Designing a minibinder against a bacterial EAL domain regulatory protein for cyclic-di-GMP

Target sequence: MIKGIEYTHAFQPIINIDAGKVVSYEVLLRGKHNEPPGFIFDQVPTESLMEFDQANRERAIKQASNLGLECSLNLNFTPGSILFEGGKYVEETIAVSQYHGIDAKQLVIEMTECEAINTASELSNVLNKLRRTGVTIALDDFGSGYAGLNLLVDVQPDLIKLDMYLLRNIDKNGPRQAIVRAIFDVCLDLGIDVLAEGVETEEEFDFLNKLGVSLYQGYLFAKPGFESFPPVSIQYLKR

Starting binder sequence: SSKSKEEKKEEDKEEIAKLRLLLRILEKFRTALEEYKEENPGNISDEDLEWIESVEEKVKEGMEDAEEQIKEIRAK

Here is the predicted structure of the unmutated complex.
Amino acid sequence: MIKGIEYTHAFQPIINIDAGKVVSYEVLLRGKHNEPPGFIFDQVPTESLMEFDQANRERAIKQASNLGLECSLNLNFTPGSILFEGGKYVEETIAVSQYHGIDAKQLVIEMTECEAINTASELSNVLNKLRRTGVTIALDDFGSGYAGLNLLVDVQPDLIKLDMYLLRNIDKNGPRQAIVRAIFDVCLDLGIDVLAEGVETEEEFDFLNKLGVSLYQGYLFAKPGFESFPPVSIQYLKR
Amino acid sequence: SSKSKEEKKEEDKEEIAKLRLLLRILEKFRTALEEYKEENPGNISDEDLEWIESVEEKVKEGMEDAEEQIKEIRAK
Repeated sequence: MIKGIEYTHAFQPIINIDAGKVVSYEVLLRGKHNEPPGFIFDQVPTESLMEFDQANRERAIKQASNLGLECSLNLNFTPGSILFEGGKYVEETIAVSQYHGIDAKQLVIEMTECEAINTASELSNVLNKLRRTGVTIALDDFGSGYAGLNLLVDVQPDLIKLDMYLLRNIDKNGPRQAIVRAIFDVCLDLGIDVLAEGVETEEEFDFLNKLGVSLYQGYLFAKPGFESFPPVSIQYLKR
Repeated sequence: SSKSKEEKKEEDKEEIAKLRLLLRILEKFRTALEEYKEENPGNISDEDLEWIESVEEKVKEGMEDAEEQIKEIRAK
């Protein structure tokens, strides 16, 4: 039942401001005419979602390779897809990537805070096994709910992506500044990288950069490129 | 069961260590919010105060739960 669904991908750059370069692209599902992911997922029967999502990732990997990917690639997984048969889909993703010349160390496995909360202990065992392959584990939309703090301990991610709702107008929100500073300090102590997502204004960027955040994604830097790696605003690139 | 007594003791030590790490994380959040309130006495909007109190309540519940889990593990 997943046959005949037309889809493609957009790629959004993640930059390291200190290095002045793009260090990864996040894969974003799109319809053939740049429709958002919901347009495609609404066509997929619930019982086929995991199989579709795996096929979707494998197509994106091929597309990224054909575009000449030279950095990391961020791929979205649900906890259910990660847990399925002890990590089978992640292992298949690694194999497909290697077939297309993308090493496991270039892969970033993203899962959202809210999706991972109820399965964190089961995830820990599977992720520890998968981490031996060299993949990076990232928690996405972090800070949208307090319950995610357990995930830092149970999942032990390599990277967190601070939720854009938390960061919106952060330069003007004292209570949120205090929390984001605490999150950053915890991550620094634990050796977890911090990425600020959804950054739209220079004022938001300035606060986060002064705090010490070096990894960024958002419209301030570049919108997703439909079937392409889009250019990043030159003022954020060094040499 | 299939696990040795030594294996169960090692698992308990690891779980207590995880719970203690969580308590340190929660303490950082509690302290950050307390410091903000101390630095802005009487100068916090109703909306911000409601948000702060929501986070504080969840932090308190998390700390109490983690402390209780440690007690239960040690009582075995």

All structures here are computed rather than measured, so every effect on binding is a prediction.

What happens when the binder receives I25T/D48F? The pair is predicted to weaken binding. In the starting design, I25 on the first helix rests against target V186, and D48 on the second lies against target P175. The edited binder cannot be placed reliably, so its new contacts are unknown. Threonine offers less nonpolar surface to the valine, and phenylalanine is much bulkier than aspartate, but either edit could be responsible. The starting design remains the parent, the best so far and the base for the next trial.

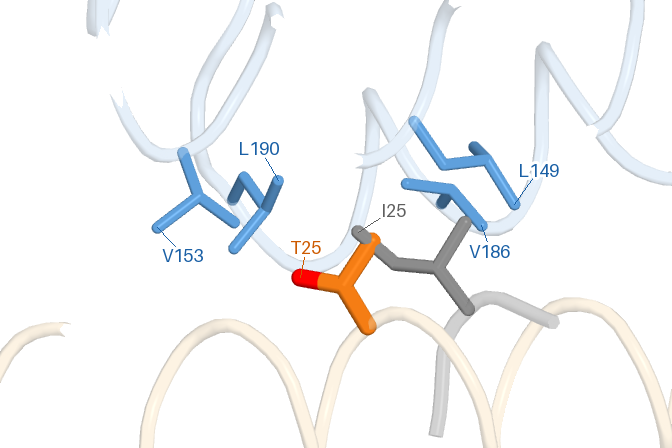
I25T near target L149, V153, V186 and L190, with the old side chain gray, the new one orange and the target's residues blue. Dashes in these pictures mark polar contacts in a single prediction; the text goes by what most predictions agree on, which may be fewer bonds.

How does the binder respond to K28L/V59K? Predicted affinity falls sharply, and the pair is dropped. K28, on the first helix, touches target V186 and forms a salt bridge with target D189, which leucine cannot do. V59, on the second helix, has no lasting contact with the target, so a lysine there might instead disturb the binder's own packing. Without a dependable model of the complex, both explanations remain tentative.

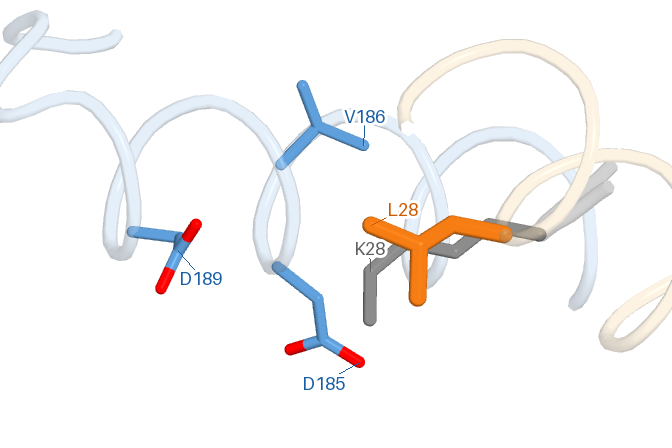
K28L beside target D185, V186 and D189.

What does F29L do on the first helix? It is computed to be favorable and becomes the parent. The phenylalanine lies against a nonpolar patch formed by target L149, I179, A182 and I183, while the leucine reaches only L149 and I179. Touching more residues is therefore no guarantee of a better design. A smaller, more flexible side chain may let the helix settle more comfortably while remaining hydrophobic.

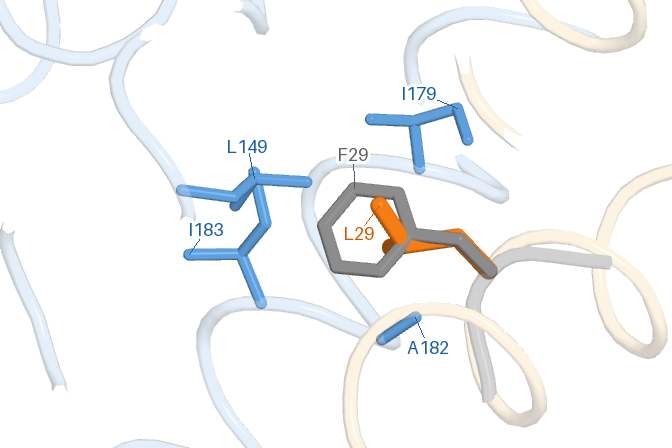
F29L among target L149, I179, A182 and I183.

What comes of W51Y on the second helix? Predicted binding is essentially unchanged, so the parent keeps W51. The tryptophan spans target Y146, P175, R176 and I179. Tyrosine holds on to P175, R176 and I179 but gives up Y146, which binder K58 now touches. The smaller aromatic ring seems able to cover most of the same surface.

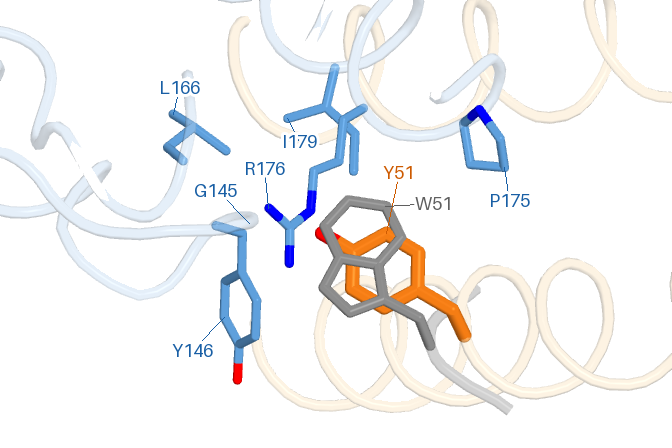
W51Y with target Y146, L166, P175, R176 and I179.

How does L33E/I52Y fare? It comes out far behind in the prediction and is discarded. In the parent, L33 on the first helix meets target I179, and I52 on the second meets target P175. No trustworthy arrangement emerges for the variant. Glutamate would put a charge against a hydrocarbon side chain, and tyrosine could crowd the proline, though this trial cannot separate those effects.

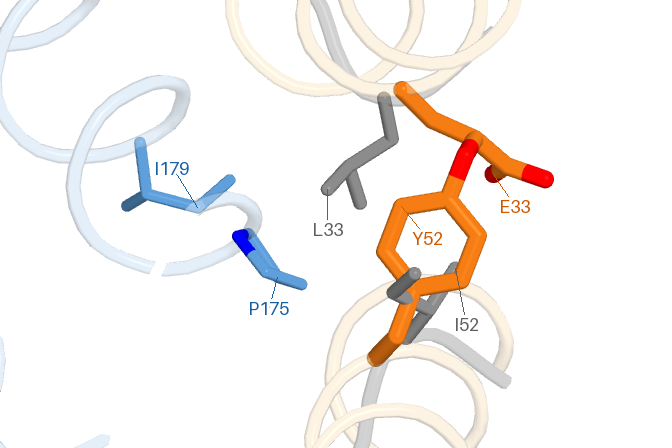
L33E/I52Y near target P175 and I179.

What is the effect of Y36D? The modelled interface deteriorates, and Y36 stays. From the first helix, the tyrosine covers target G174 and P175, where a loop runs into a helix. Aspartate leaves both and touches target A178, while binder L29 picks up target A182. These new contacts apparently do not compensate, probably because a broad ring suits a glycine and proline surface better than a short, charged group does.

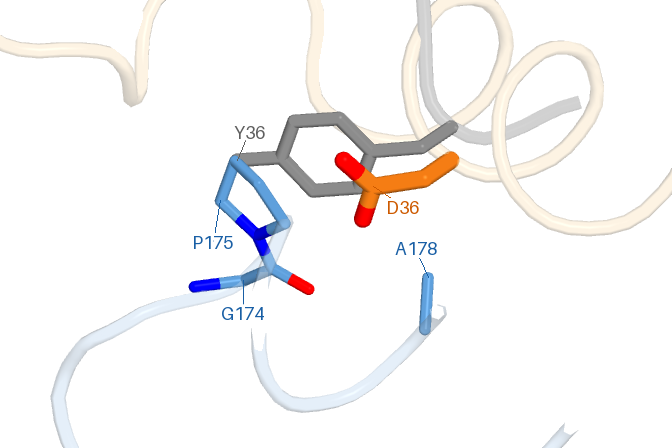
Y36D near target G174, P175 and A178.

What follows from L21I/K28M, both on the first helix? The combination is computed to be unfavorable and is not kept. L21 touches target V153 and L190, whereas isoleucine retains only V153. Methionine at 28 lies along target D185 and V186 but cannot make the lysine's salt bridge to D189. The shorter reach at 21, the lost charge pairing at 28, or both could explain the result.

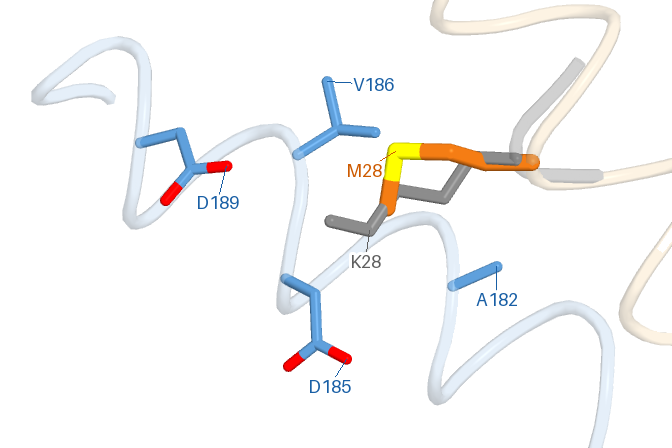
K28M alongside target A182, D185, V186 and D189.

Where does L21E/Y36H leave the design? Predicted affinity drops steeply, and the parent stands. These edits change opposite ends of the first helix's binding face, where L21 meets target V153 and L190 and Y36 meets target G174 and P175. The variant's position on the target is too uncertain to read contacts from. Glutamate is a poor chemical match for valine and leucine, and histidine is smaller and more polar than tyrosine, so both may contribute.

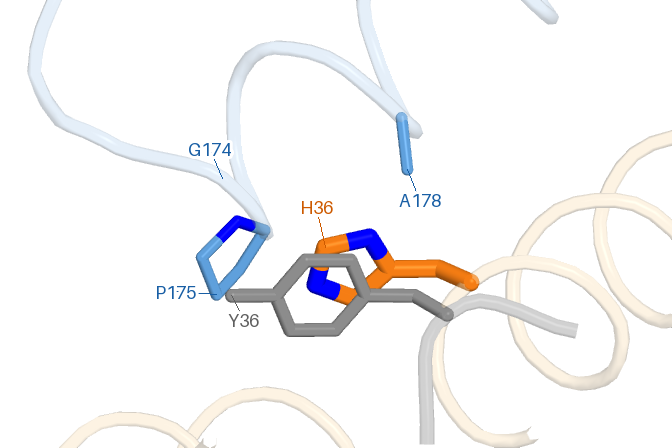
Y36H near target G174, P175 and A178.

What does K28R change? The prediction stays about level, and lysine is retained. Arginine preserves the salt bridge from the first helix to target D189 and also leans on target D185 and V186. Either positive side chain appears to suit this acidic spot, with no evident reward for the added contact.

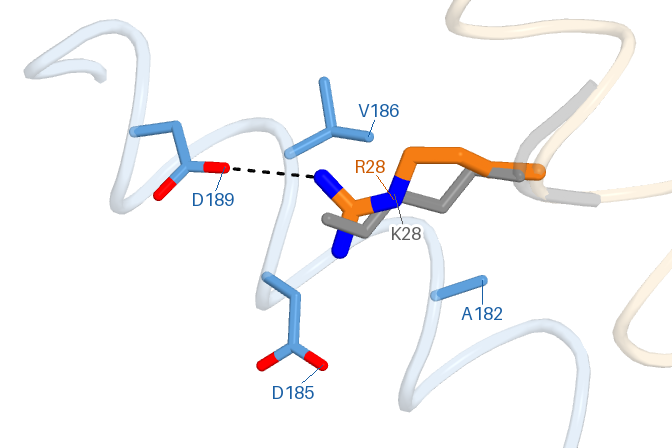
K28R alongside target A182, D185, V186 and D189.

How does K58E play out on the second helix? It is predicted to strengthen binding and joins F29L in the parent. The lysine only grazes target G145, whereas glutamate makes a hydrogen bond to the backbone of target Y146. A carboxylate can accept a bond from a backbone NH, which lysine cannot, and this plausibly explains the gain. The design advances even though binder K28 loses its salt bridge to target D189 in this model.

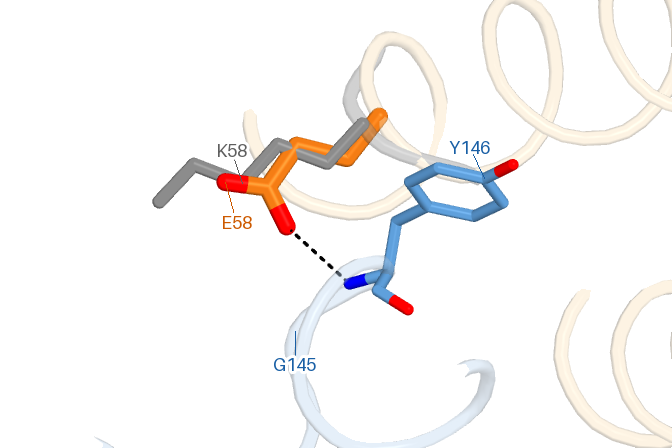
K58E next to target G145 and Y146.

What about K5P, near the start of the first helix? Predicted affinity hardly moves, and the edit is left behind. Neither residue engages the target, and proline is generally easier to accommodate at the beginning of a helix than in its middle. The bond from binder E58 to target Y146 disappears in this model, a distant change that the contacts do not explain and a reason for caution about that bond's importance.

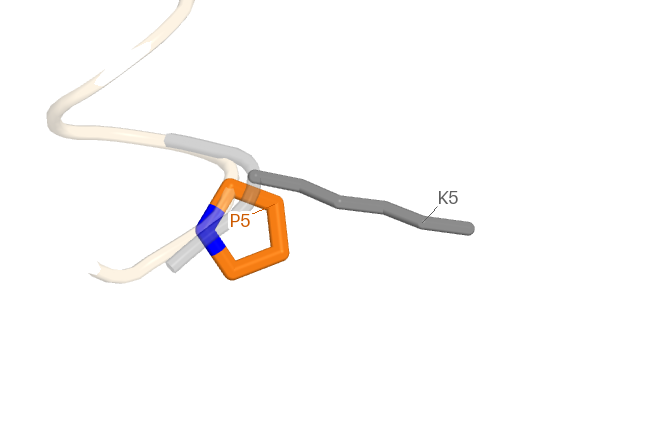
K5P, with no target residue close enough to be drawn.

What is the result of R20Q? It comes out roughly even with the parent and is not adopted. Position 20 is on the first helix, but neither arginine nor glutamine keeps in contact with the target. Both are polar and comfortable in helices, which probably makes them interchangeable here.

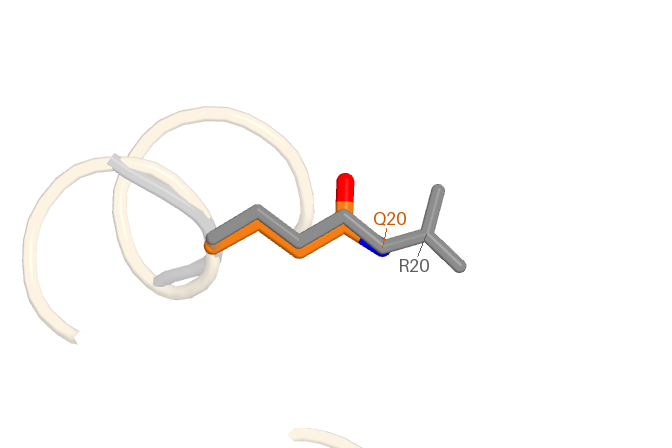
R20Q, with no target residue near enough to be shown.

How does the first helix respond to L21S/L29I? The modelled interface deteriorates badly, so both leucines stay. L21 sits against target V153, which serine scarcely reaches, and position 29 trades target I179 for L149. Binder I25 gains target L152, while binder L22 loses V153. Serine's small polar group may leave the valine poorly covered, and isoleucine's branch near the backbone may fit differently, but their shares of the loss are unknown.

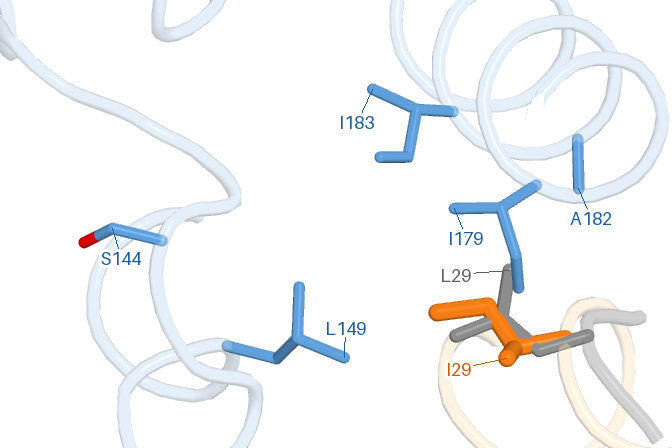
L29I among target S144, L149, I179, A182 and I183.

What does T31R/D48H bring? Predicted affinity rises, and both edits enter the parent. On the first helix, position 31 stays clear of the target as either threonine or arginine. On the second, histidine keeps the aspartate's contact with target P175 and extends to N173 in the adjoining loop. That wider coverage could help, as could arginine's greater tendency to form a helix. Neither edit is tested alone, so the credit belongs to the pair.

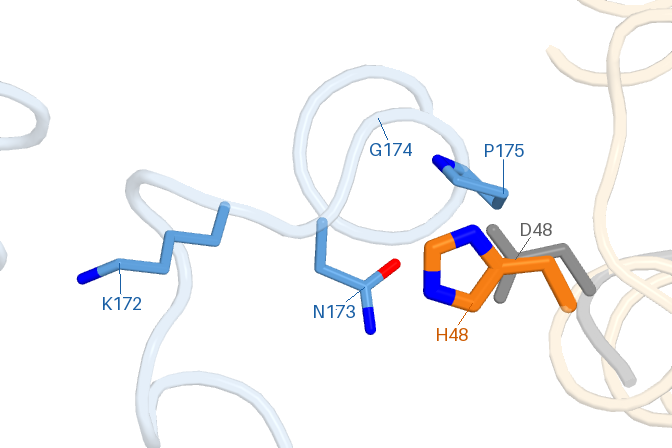
D48H beside target K172, N173, G174 and P175.

What happens with R24Q/G62L? The computed outcome is much the same, and the parent is retained. Position 24, on the first helix, makes no sustained target contact before or after. On the second helix, leucine reaches target Y146 and A147, which the glycine does not. Meanwhile, binder L22 shifts from target V153 to N150, and binder L26 loses target L149, so gains and losses may cancel.

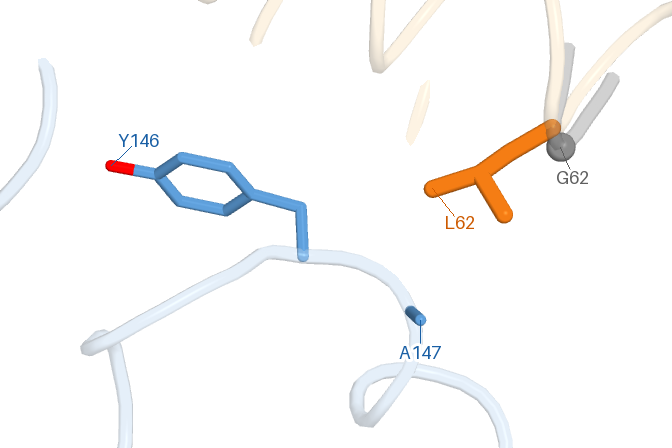
G62L next to target Y146 and A147.

How does L22R compare with the parent? Predicted binding is about equal, and L22 stays. This first-helix leucine lies against target L149 and V153, while arginine instead touches target N150 and hydrogen bonds to it. The position seems to border both nonpolar and polar surface, allowing one kind of interaction to stand in for the other.

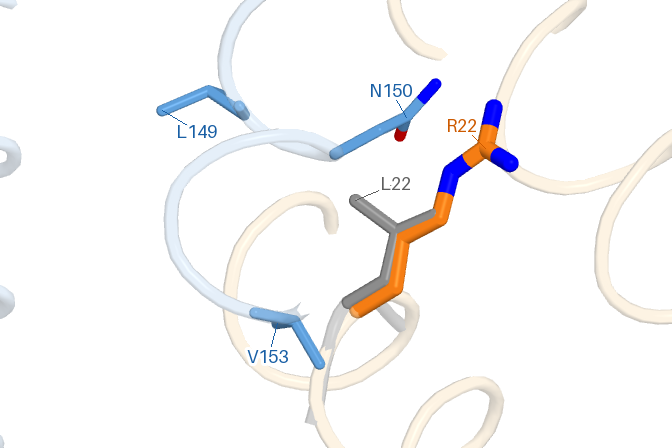
L22R near target L149, N150 and V153.

What does K18Y/I52L do? The pair is predicted to weaken binding severely and is set aside. In the parent, K18 on the first helix touches target V153, and I52 on the second touches target P175. The variant has no convincing placement on the target. A rigid ring may not fit where the flexible lysine does, or position 52 may need isoleucine's particular shape. The other large loss involving I52 also came with a partner edit, so its role remains unproven.

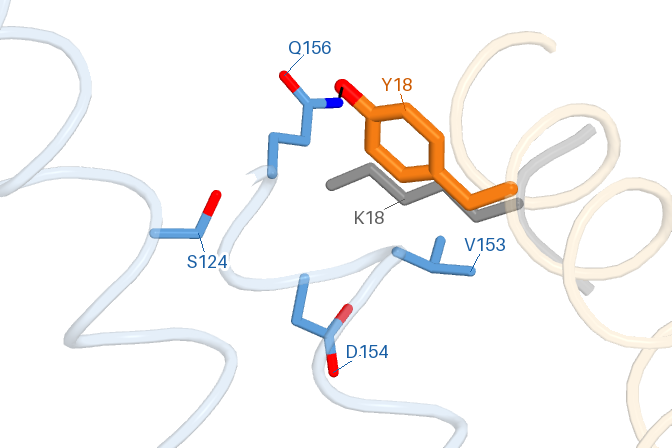
K18Y near target S124, V153, D154 and Q156.

And what does G62L do by itself? The prediction is effectively unchanged, and the edit is not carried forward. Leucine again reaches from the second helix to target Y146 and A147, where glycine makes no stable contact. Extra nonpolar surface at this edge seems to add little, and the matching outcome with R24Q suggests that edit is close to neutral too.

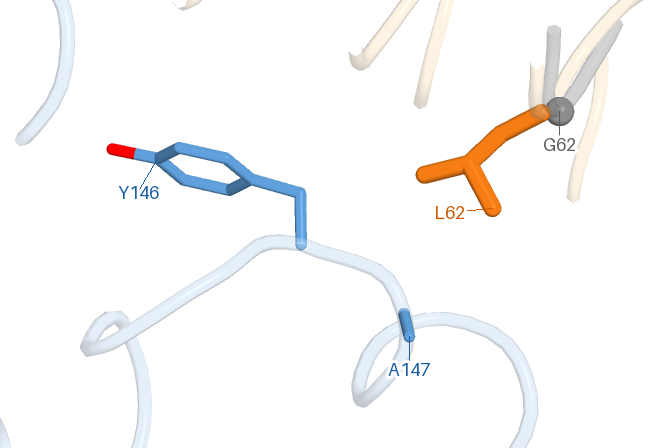
G62L beside target Y146 and A147.

The best design overall carries F29L/T31R/D48H/K58E. It comes out far ahead of the start in the prediction, and its interface is modelled with confidence.

Final binder sequence: SSKSKEEKKEEDKEEIAKLRLLLRILEKLRRALEEYKEENPGNISDEHLEWIESVEEEVKEGMEDAEEQIKEIRAK

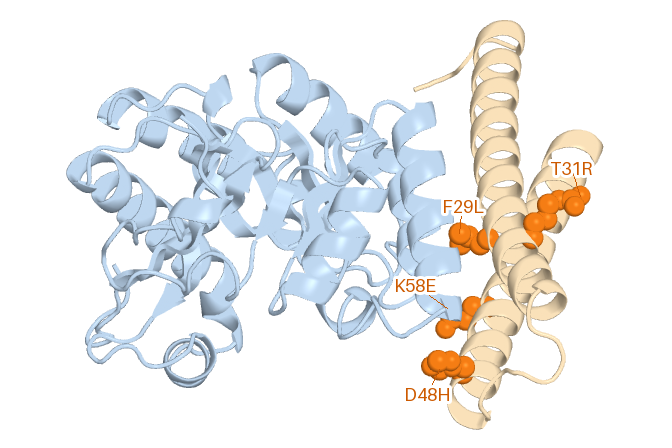
The whole final complex, with the target pale blue, the binder pale orange and the side chains that differ from the start as orange spheres.

So what does this target want from a binder? The predictions favor a largely nonpolar face on the first helix, with binder L21, L22, I25, L26, L29, A32 and L33 covering target Y146, L149, V153, A178, I179, V186 and L190, and K18 also touching V153. Leucine is preferred to phenylalanine at 29. Around target P175, they favor an aromatic Y36, tryptophan or tyrosine at 51, and retaining I52, with H48 supported only together with R31. At the edges, they favor glutamate at 58, near the backbone of target Y146, and accept lysine or arginine at 28, whose salt bridge to target D189 is present in the final model.

The predictions argue against aspartate at 36. On the weaker evidence of paired edits, they also discourage polar replacements at 21, 25 and 33, uncharged ones at 28, and substitutions at 52. The edits tried at 5, 20, 22, 24 and 62 make little computed difference, and an added contact is not in itself a reason to keep one.